Biochemist: The target is a YbjN domain-containing protein from Nocardia, or possibly one domain of it: MTEGRLADSEIVDLATRLRSFNWSWRLADVSVLVDAFGWQVQTTRPDWGLLDDGFGMASGRVHGRDGAVEGIELRVTDYATDDPHGREQVRDAFAGMAVALSASFGEPSARKPGESAEIRWAGPDTTVQLTRLGNSVRLRLAANDYLRALDRAVELEAEGLL

The starting design is a 79-residue minibinder: DEASEAVSFIRELVERAQEVAKKHGIPSELFIMRDDGGNTYFFLEFDGNSFFFEIDPNGNAVEPDDFRLFLRLFRRLSS

Backbone model:
């Protein structure tokens, strides 16, 4: 671990392995996922689980509905300090990781700029996401059905239709 | 401090949503956890969904899309 983040090659390896890992996507089987990646389960509930991904307590999570996993989110940096230096570290980590992931996965399918910047690389059933969120960077693998519903809900809220 | 104030605000908001949910027979449960670094995590089971959001040690809200989905669900129940 260098400077409290995954190296660019490490995040590419993680994202590649996570996207291609063949498992049930059931909360009841999360131990299979955790064992494969060397993570530690901290808490498991019917519709969510909490993990240590190597960045500390609660650094990883699994969320879902009706026992089905809809997303796996991992913090891939330490929490940065709330000052200009910390913000620069997070911005630089996000940019470097985004370039590395794009080089491996190809051109992103979507980008969302701003305070919570997000880049997506869509696959046929799941989407890899990289997010600069608060004082950290997160990598998520999410089911496309979940993201479609989420994006539609956000769009409707912005239009005042909900 | 700012972190404690932010945590109290989120807890109050969720508790209000749970009261409204109870009136409509919608099950909900809130779990709150704090790690060694002072980060506070909220796990909300609500209307057959799970929502996750977090307050960092400086009081900054980490607002994933889940929090936005929860707020919209709560607004519909409150109208």
């Amino acid at each position: 671990m260098t400077e409290g983040r995954l190296a660019d090659s490490e995040i590419v390896d993680l994202a590649t392995r996570l996207r291609s890992f063949n498992w049930s996507w059931r909360l009841a089987d999360v131990s299979v996922l955790v064992d494969a990646f060397g993570w530690q389960v901290q808490t498991t509930r019917p519709d969510w689980g909490l993990l240590d991904d190597g960045f500390g307590m609660a650094s990883g999570r699994v969320h879902g509905r009706d026992g089905a996993v809809e997303g796996i989110e991992l913090r891939v940096t330490d929490y940065a300090t709330d000052d200009p230096h910390g913000r620069e570290q997070v911005r630089d980590a996000f940019a470097g990781m985004a370039v590395a992931l794009s080089a491996s996965f190809g051109e992103p399918s979507a980008r969302k700029p701003g305070e919570s910047a997000e880049i997506r690389w869509a696959g046929p059933d799941t989407t890899v996401q990289l997010t600069r969120l608060g004082n950290s960077v997160r990598l998520r693998l999410a089911a496309n059905d979940y993201l479609r519903a989420l994006d539609r809900a956000v769009e409707l809220e912005a239009e005042g239709l909900l | 401090d700012e972190a404690s104030e932010a945590v109290s605000f989120i807890r109050e908001l969720v508790e209000r949503a749970q009261e409204v949910a109870k009136k409509h027979g919608i099950p909900s449960e809130l779990f709150i956890m704090r790690d060694d670094g002072g980060n506070t995590y909220f796990f909300l089971e609500f209307d057959g969904n799970s929502f996750f959001f977090e307050i960092d040690p400086n009081g900054n809200a980490v607002e994933p899309d889940d929090f936005r989905l929860f707020l919209r669900l709560f607004r519909r129940l409150s109208s």

Where do they meet?

Structural biologist: Three binder strands and a helix lie against the target's sheet, nearby loops and a helix. The target offers greasy side chains, including Trp48, Leu50, Met57, Tyr79 and Leu133, among charged ones such as Arg45, Arg61, Glu73 and Arg138. All the structures and binding effects here are predicted by computation, and none is measured.

Biochemist: Each mutant is compared with its parent, the best design up to that point. What does p.Ser50Ile do to the binder?

Structural biologist: Predicted binding is improved, so this mutant becomes the parent. Ser50, on the third strand, hydrogen-bonds to the backbone of the target's Asp47 and Gly64 and touches Asp47 and Trp48. Isoleucine gives up the hydrogen bonds but keeps the packing, and its branched hydrocarbon probably suits both a strand and a tryptophan neighbour. Elsewhere, binder Glu54 gains a salt bridge to target Arg61, binder Asn60 a hydrogen bond to Asp82, and binder Leu69 a contact with Glu157.

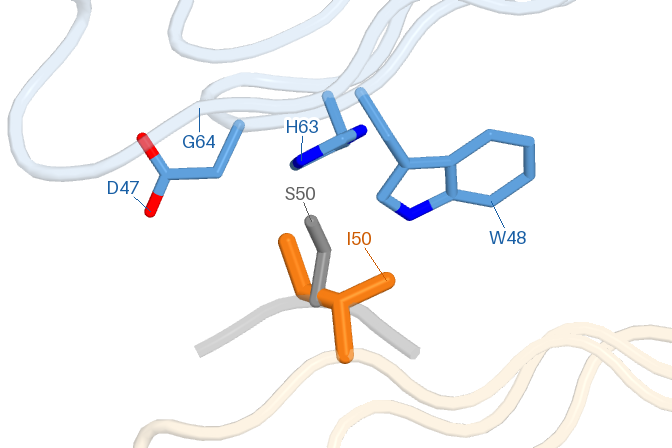
The p.Ser50Ile site, with the old side chain gray, the new one orange, and target Asp47, Trp48, His63 and Gly64 blue. Each close-up shows one of several predicted models, with close polar atoms joined by dashes; the text counts only contacts that most of the models share.

Biochemist: What about p.Asp56Asn, further along that strand?

Structural biologist: It is a poorer predicted binder. Asp56 hydrogen-bonds to the target's Asn135, whereas the mutant cannot be placed on the target with confidence. Asparagine is similar in size and can also hydrogen-bond, so that contact doesn't explain the loss.

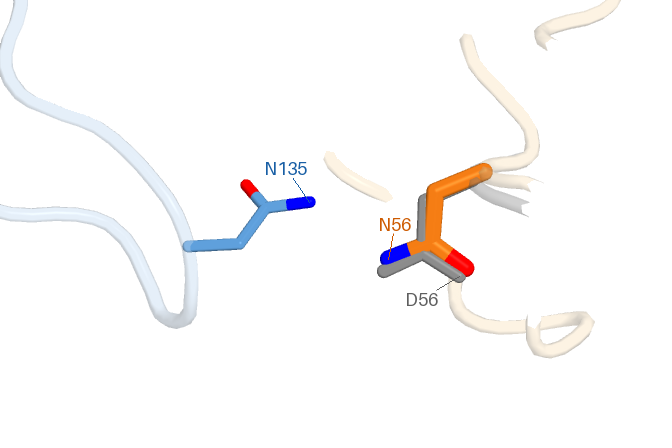
The p.Asp56Asn site beside target Asn135.

Biochemist: And p.Ile50Phe?

Structural biologist: That is predicted to diminish binding greatly. Ile50 rests against the target's Asp47 and Trp48, but phenylalanine leaves no reliable model of the complex. Since serine and isoleucine both fit, I infer that the space is too tight for a rigid ring.

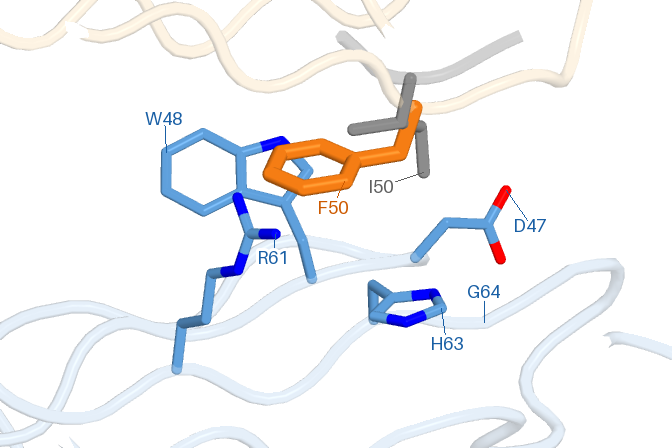
The p.Ile50Phe site among target Asp47, Trp48, Arg61, His63 and Gly64.

Biochemist: How does p.Met33Asn fare on the first strand?

Structural biologist: Predicted binding is reduced. Met33 lies across the target's Leu50 and Met57, and with asparagine the binder's position becomes uncertain. A short polar amide is probably a poor substitute for a flexible, greasy chain on that patch.

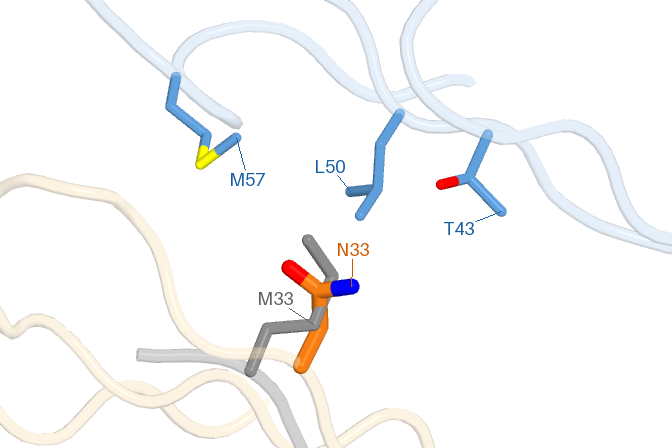
The p.Met33Asn site with target Thr43, Leu50 and Met57.

Biochemist: What happens with p.Glu54Met?

Structural biologist: The mutant is a far poorer predicted binder. Glu54, on the third strand, forms salt bridges with the target's Arg61 and Arg138, and both touches and hydrogen-bonds to Tyr79. With methionine there is no trustworthy pose. It has similar reach, which suggests that the carboxylate is what is missed.

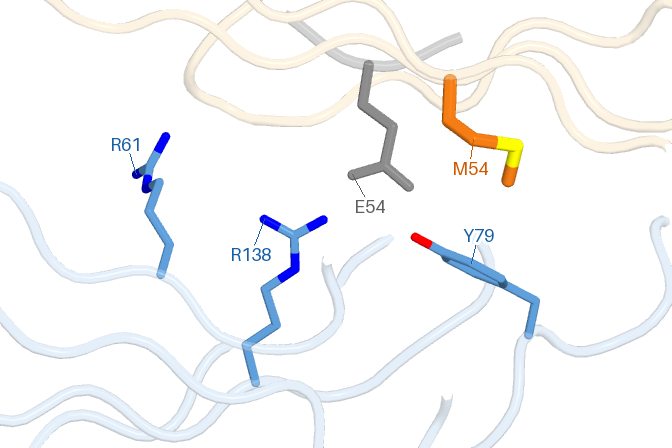
The p.Glu54Met site with target Arg61, Tyr79 and Arg138.

Biochemist: And p.Glu63Asp, in the loop after that strand?

Structural biologist: It is predicted to boost binding, and it joins Ile50 in the parent. Glu63 pairs with the target's Arg61 and Arg138 but also sits near the like charge of Glu73. Aspartate keeps the Arg138 bridge and touches Leu133, while the Arg61 bridge and the close approach to Glu73 disappear in this model. Binder Leu69 also loses its contact with Glu157. The shorter acid may simply fit this mix of charges better.

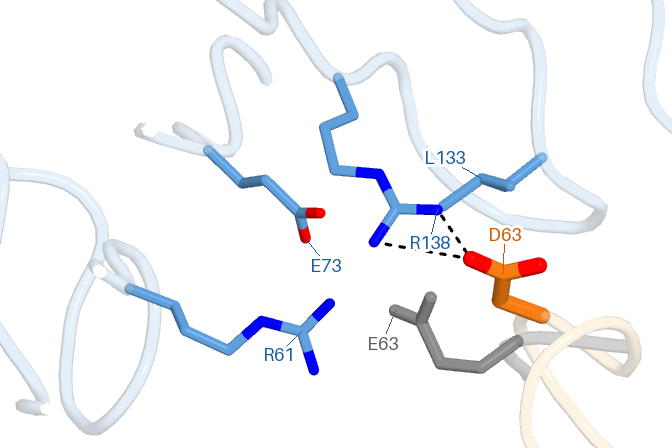
The p.Glu63Asp site among target Arg61, Glu73, Leu133 and Arg138.

Biochemist: What does p.Phe31Tyr do?

Structural biologist: It reduces predicted binding. Phe31, on the first strand, leans on the target's Arg45 and Trp48. Tyrosine does the same and adds a hydrogen bond to Arg45, so the contacts alone don't account for the result. Perhaps the hydroxyl costs more to strip of water than it recovers.

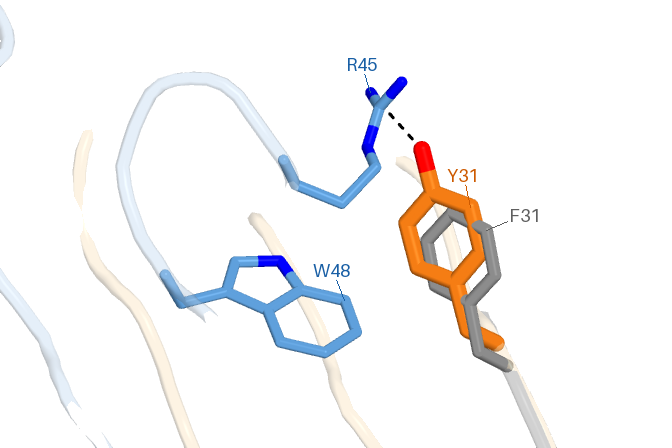
The p.Phe31Tyr site against target Arg45 and Trp48.

Biochemist: How about p.Met33Glu?

Structural biologist: This is a poorer predicted binder than the parent. Glutamate still touches the target's Met57 but loses methionine's contact with Leu50. Taken with the asparagine result, that suggests the patch prefers a nonpolar partner.

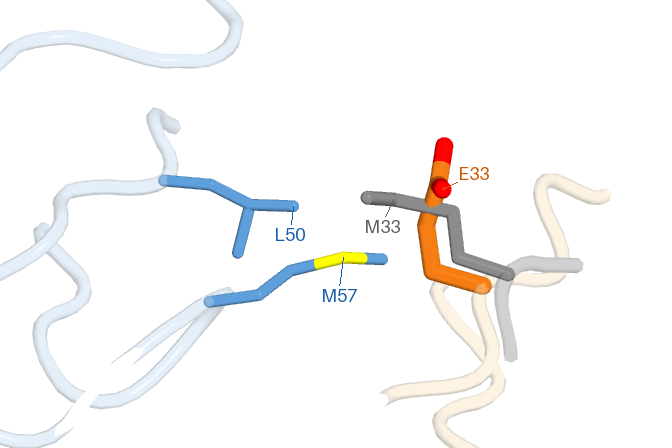
The p.Met33Glu site with target Leu50 and Met57.

Biochemist: And p.Glu54Ser?

Structural biologist: Predicted binding is sharply reduced. In the current parent, Glu54 lies against the target's Tyr79 and hydrogen-bonds to it, without the earlier salt bridges. The serine mutant finds no convincing placement. Serine is uncharged and probably too short to keep that hold on the tyrosine.

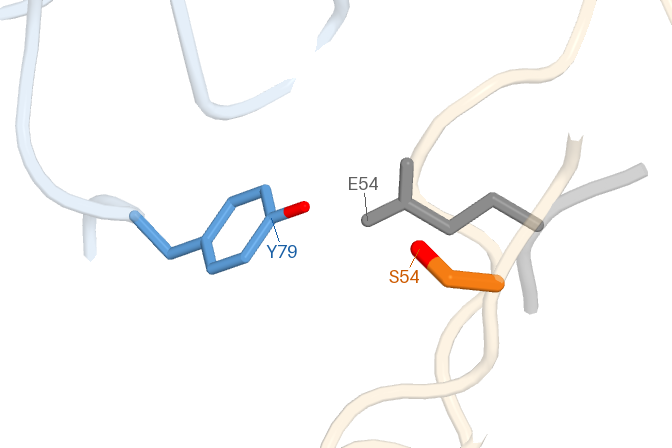
The p.Glu54Ser site beside target Tyr79.

Biochemist: What does p.Glu54Met do now that the parent carries Asp63?

Structural biologist: Again it is predicted to diminish binding greatly. The parent's contact with target Tyr79 gives way to an unresolved pose. Methionine offers length and serine offers polarity, but neither seems able to replace a long side chain ending in an acid.

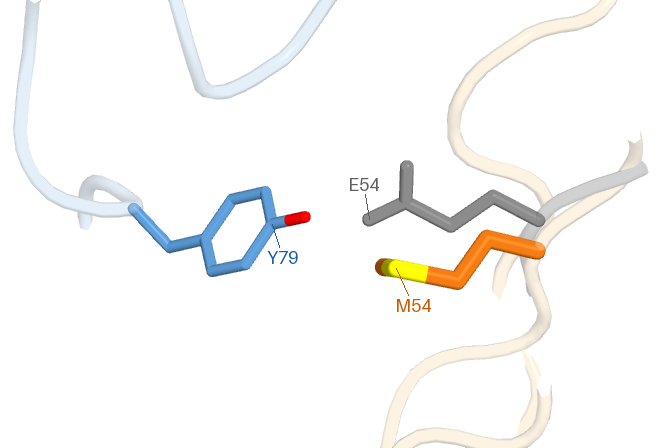
The p.Glu54Met site, in the Asp63 background, beside target Tyr79.

Biochemist: What about p.Phe31Asp?

Structural biologist: It is a much poorer predicted binder. The ring that covers the target's Arg45 and Trp48 is gone, and no dependable complex emerges. Aspartate could in principle pair with the arginine, but both substitutions here point to a preference for a plain nonpolar ring.

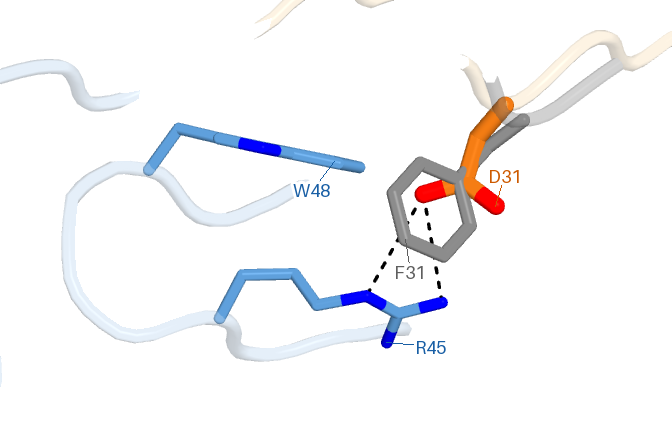
The p.Phe31Asp site with target Arg45 and Trp48.

Biochemist: And p.Val62Thr, in the loop?

Structural biologist: Predicted binding is reduced. Val62 touches the target's Leu133 and Asn135, while threonine keeps only Asn135. The shapes are alike, so exchanging a methyl for a hydroxyl beside the leucine is the likely cost. Binder Asp63 also leaves Leu133 and approaches Glu73, and binder Glu54 and Arg68 lose their packing against Tyr79 and Glu157, respectively.

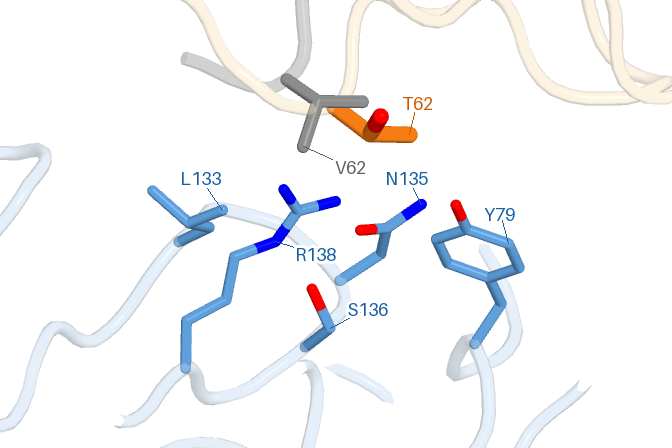
The p.Val62Thr site with target Tyr79, Leu133, Asn135, Ser136 and Arg138.

Biochemist: How does p.Asn39Lys fare?

Structural biologist: The mutation is predicted to diminish binding severely. Asn39, on the second strand, sits against the target's Tyr79, and with lysine the docking is uncertain. Extra length or positive charge may be unwelcome there, but this mutant cannot separate the two.

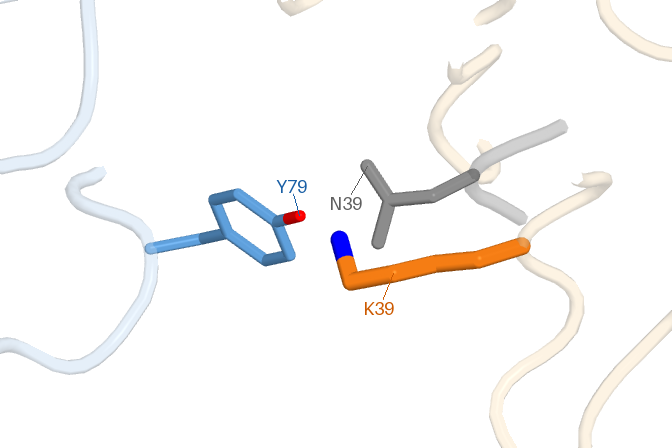
The p.Asn39Lys site beside target Tyr79.

Biochemist: What does p.Asn60Tyr do?

Structural biologist: It makes a poorer predicted binder. Asn60, in the loop, hydrogen-bonds to the target's Asp82, whereas tyrosine only grazes Asp82 and Asn135. Binder Asp63 loses Leu133 and Arg138 and moves near Glu73. Binder Asp56 gains a hydrogen bond to Asn135 and binder Asp65 a salt bridge to Lys112, but these apparently don't compensate for the disturbed loop.

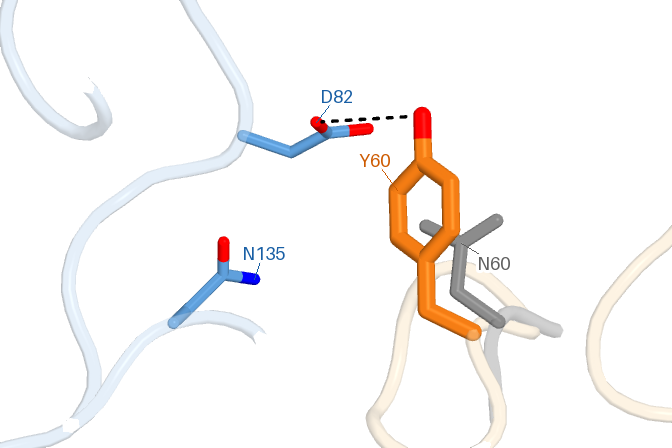
The p.Asn60Tyr site with target Asp82 and Asn135.

Biochemist: And p.Tyr41Val, on the second strand?

Structural biologist: Predicted binding is greatly reduced. Tyr41 lies against the target's Met57 and Ala58 and hydrogen-bonds to Tyr79. The valine mutant has no credible pose, plausibly because it supplies neither the broad ring nor the hydroxyl.

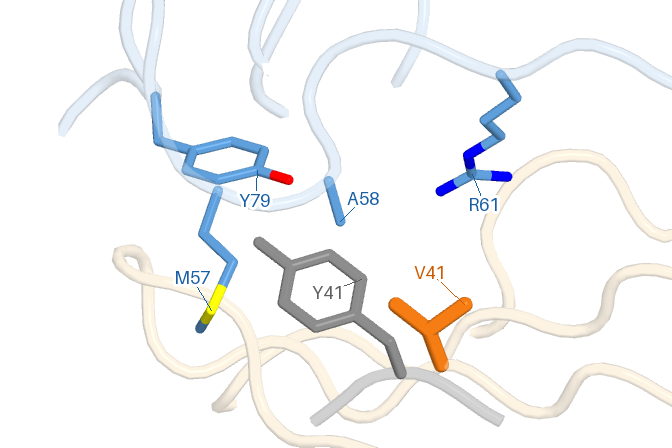
The p.Tyr41Val site among target Met57, Ala58, Arg61 and Tyr79.

Biochemist: What about p.Phe43Val, on the same strand?

Structural biologist: That is a far better predicted binder, and the mutation is kept. Valine touches the target's Trp48 and Leu50, just as phenylalanine does. The new contacts come from the third strand, where binder Asn49 hydrogen-bonds to target Arg65, binder Ile50 reaches His63, and binder Phe52 reaches Leu50. I infer that the smaller side chain lets its neighbours settle closer.

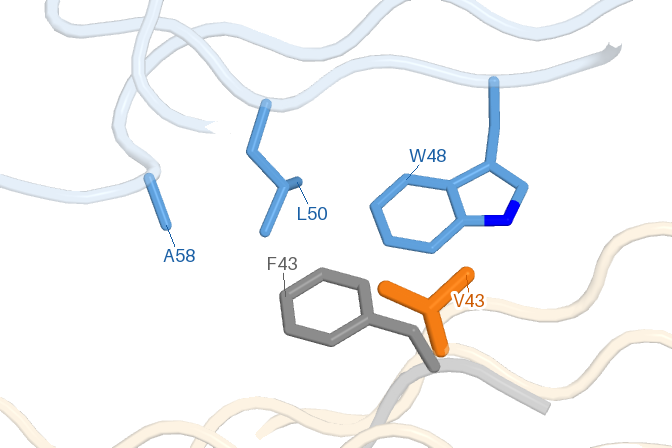
The p.Phe43Val site with target Trp48, Leu50 and Ala58.

Biochemist: Which design is best overall?

Structural biologist: The one carrying p.Phe43Val, p.Ser50Ile and p.Glu63Asp. Its predicted binding is greatly improved over the start, and its interface is modelled with confidence. Its sequence is: DEASEAVSFIRELVERAQEVAKKHGIPSELFIMRDDGGNTYFVLEFDGNIFFFEIDPNGNAVDPDDFRLFLRLFRRLSS

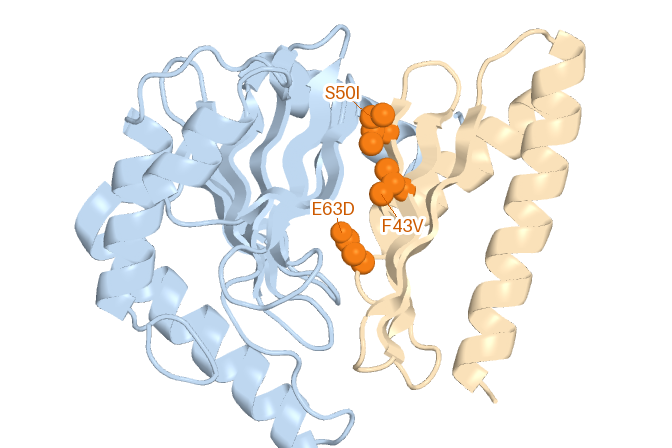
The whole final complex, with the target pale blue, the binder pale orange and the side chains that differ from the start as orange spheres.

Biochemist: So what does this target want from a binder?

Structural biologist: The predictions favor nonpolar side chains of the right size over the target's Trp48, Leu50 and Met57. On the binder, that means a plain ring at 31, methionine at 33, and compact, branched residues at 43 and 50. Around the target's Tyr79, they favor binder Asn39, Tyr41 and Glu54, where every replacement tried brings a large predicted loss.

They also favor keeping binder Asp56, a small hydrogen-bonding residue at 60 facing target Asp82, valine at 62 against Leu133, and a short acid at 63 near Arg138. In the final model Asp63 also pairs with Arg61 and is near Glu73 again, so escaping that repulsion may not be its advantage.

The changes to avoid are polar groups at binder positions 31, 33 and 62, bulky rings at 43, 50 and 60, lysine at 39, a small residue at 41, and loss of the acid at 54 or 56.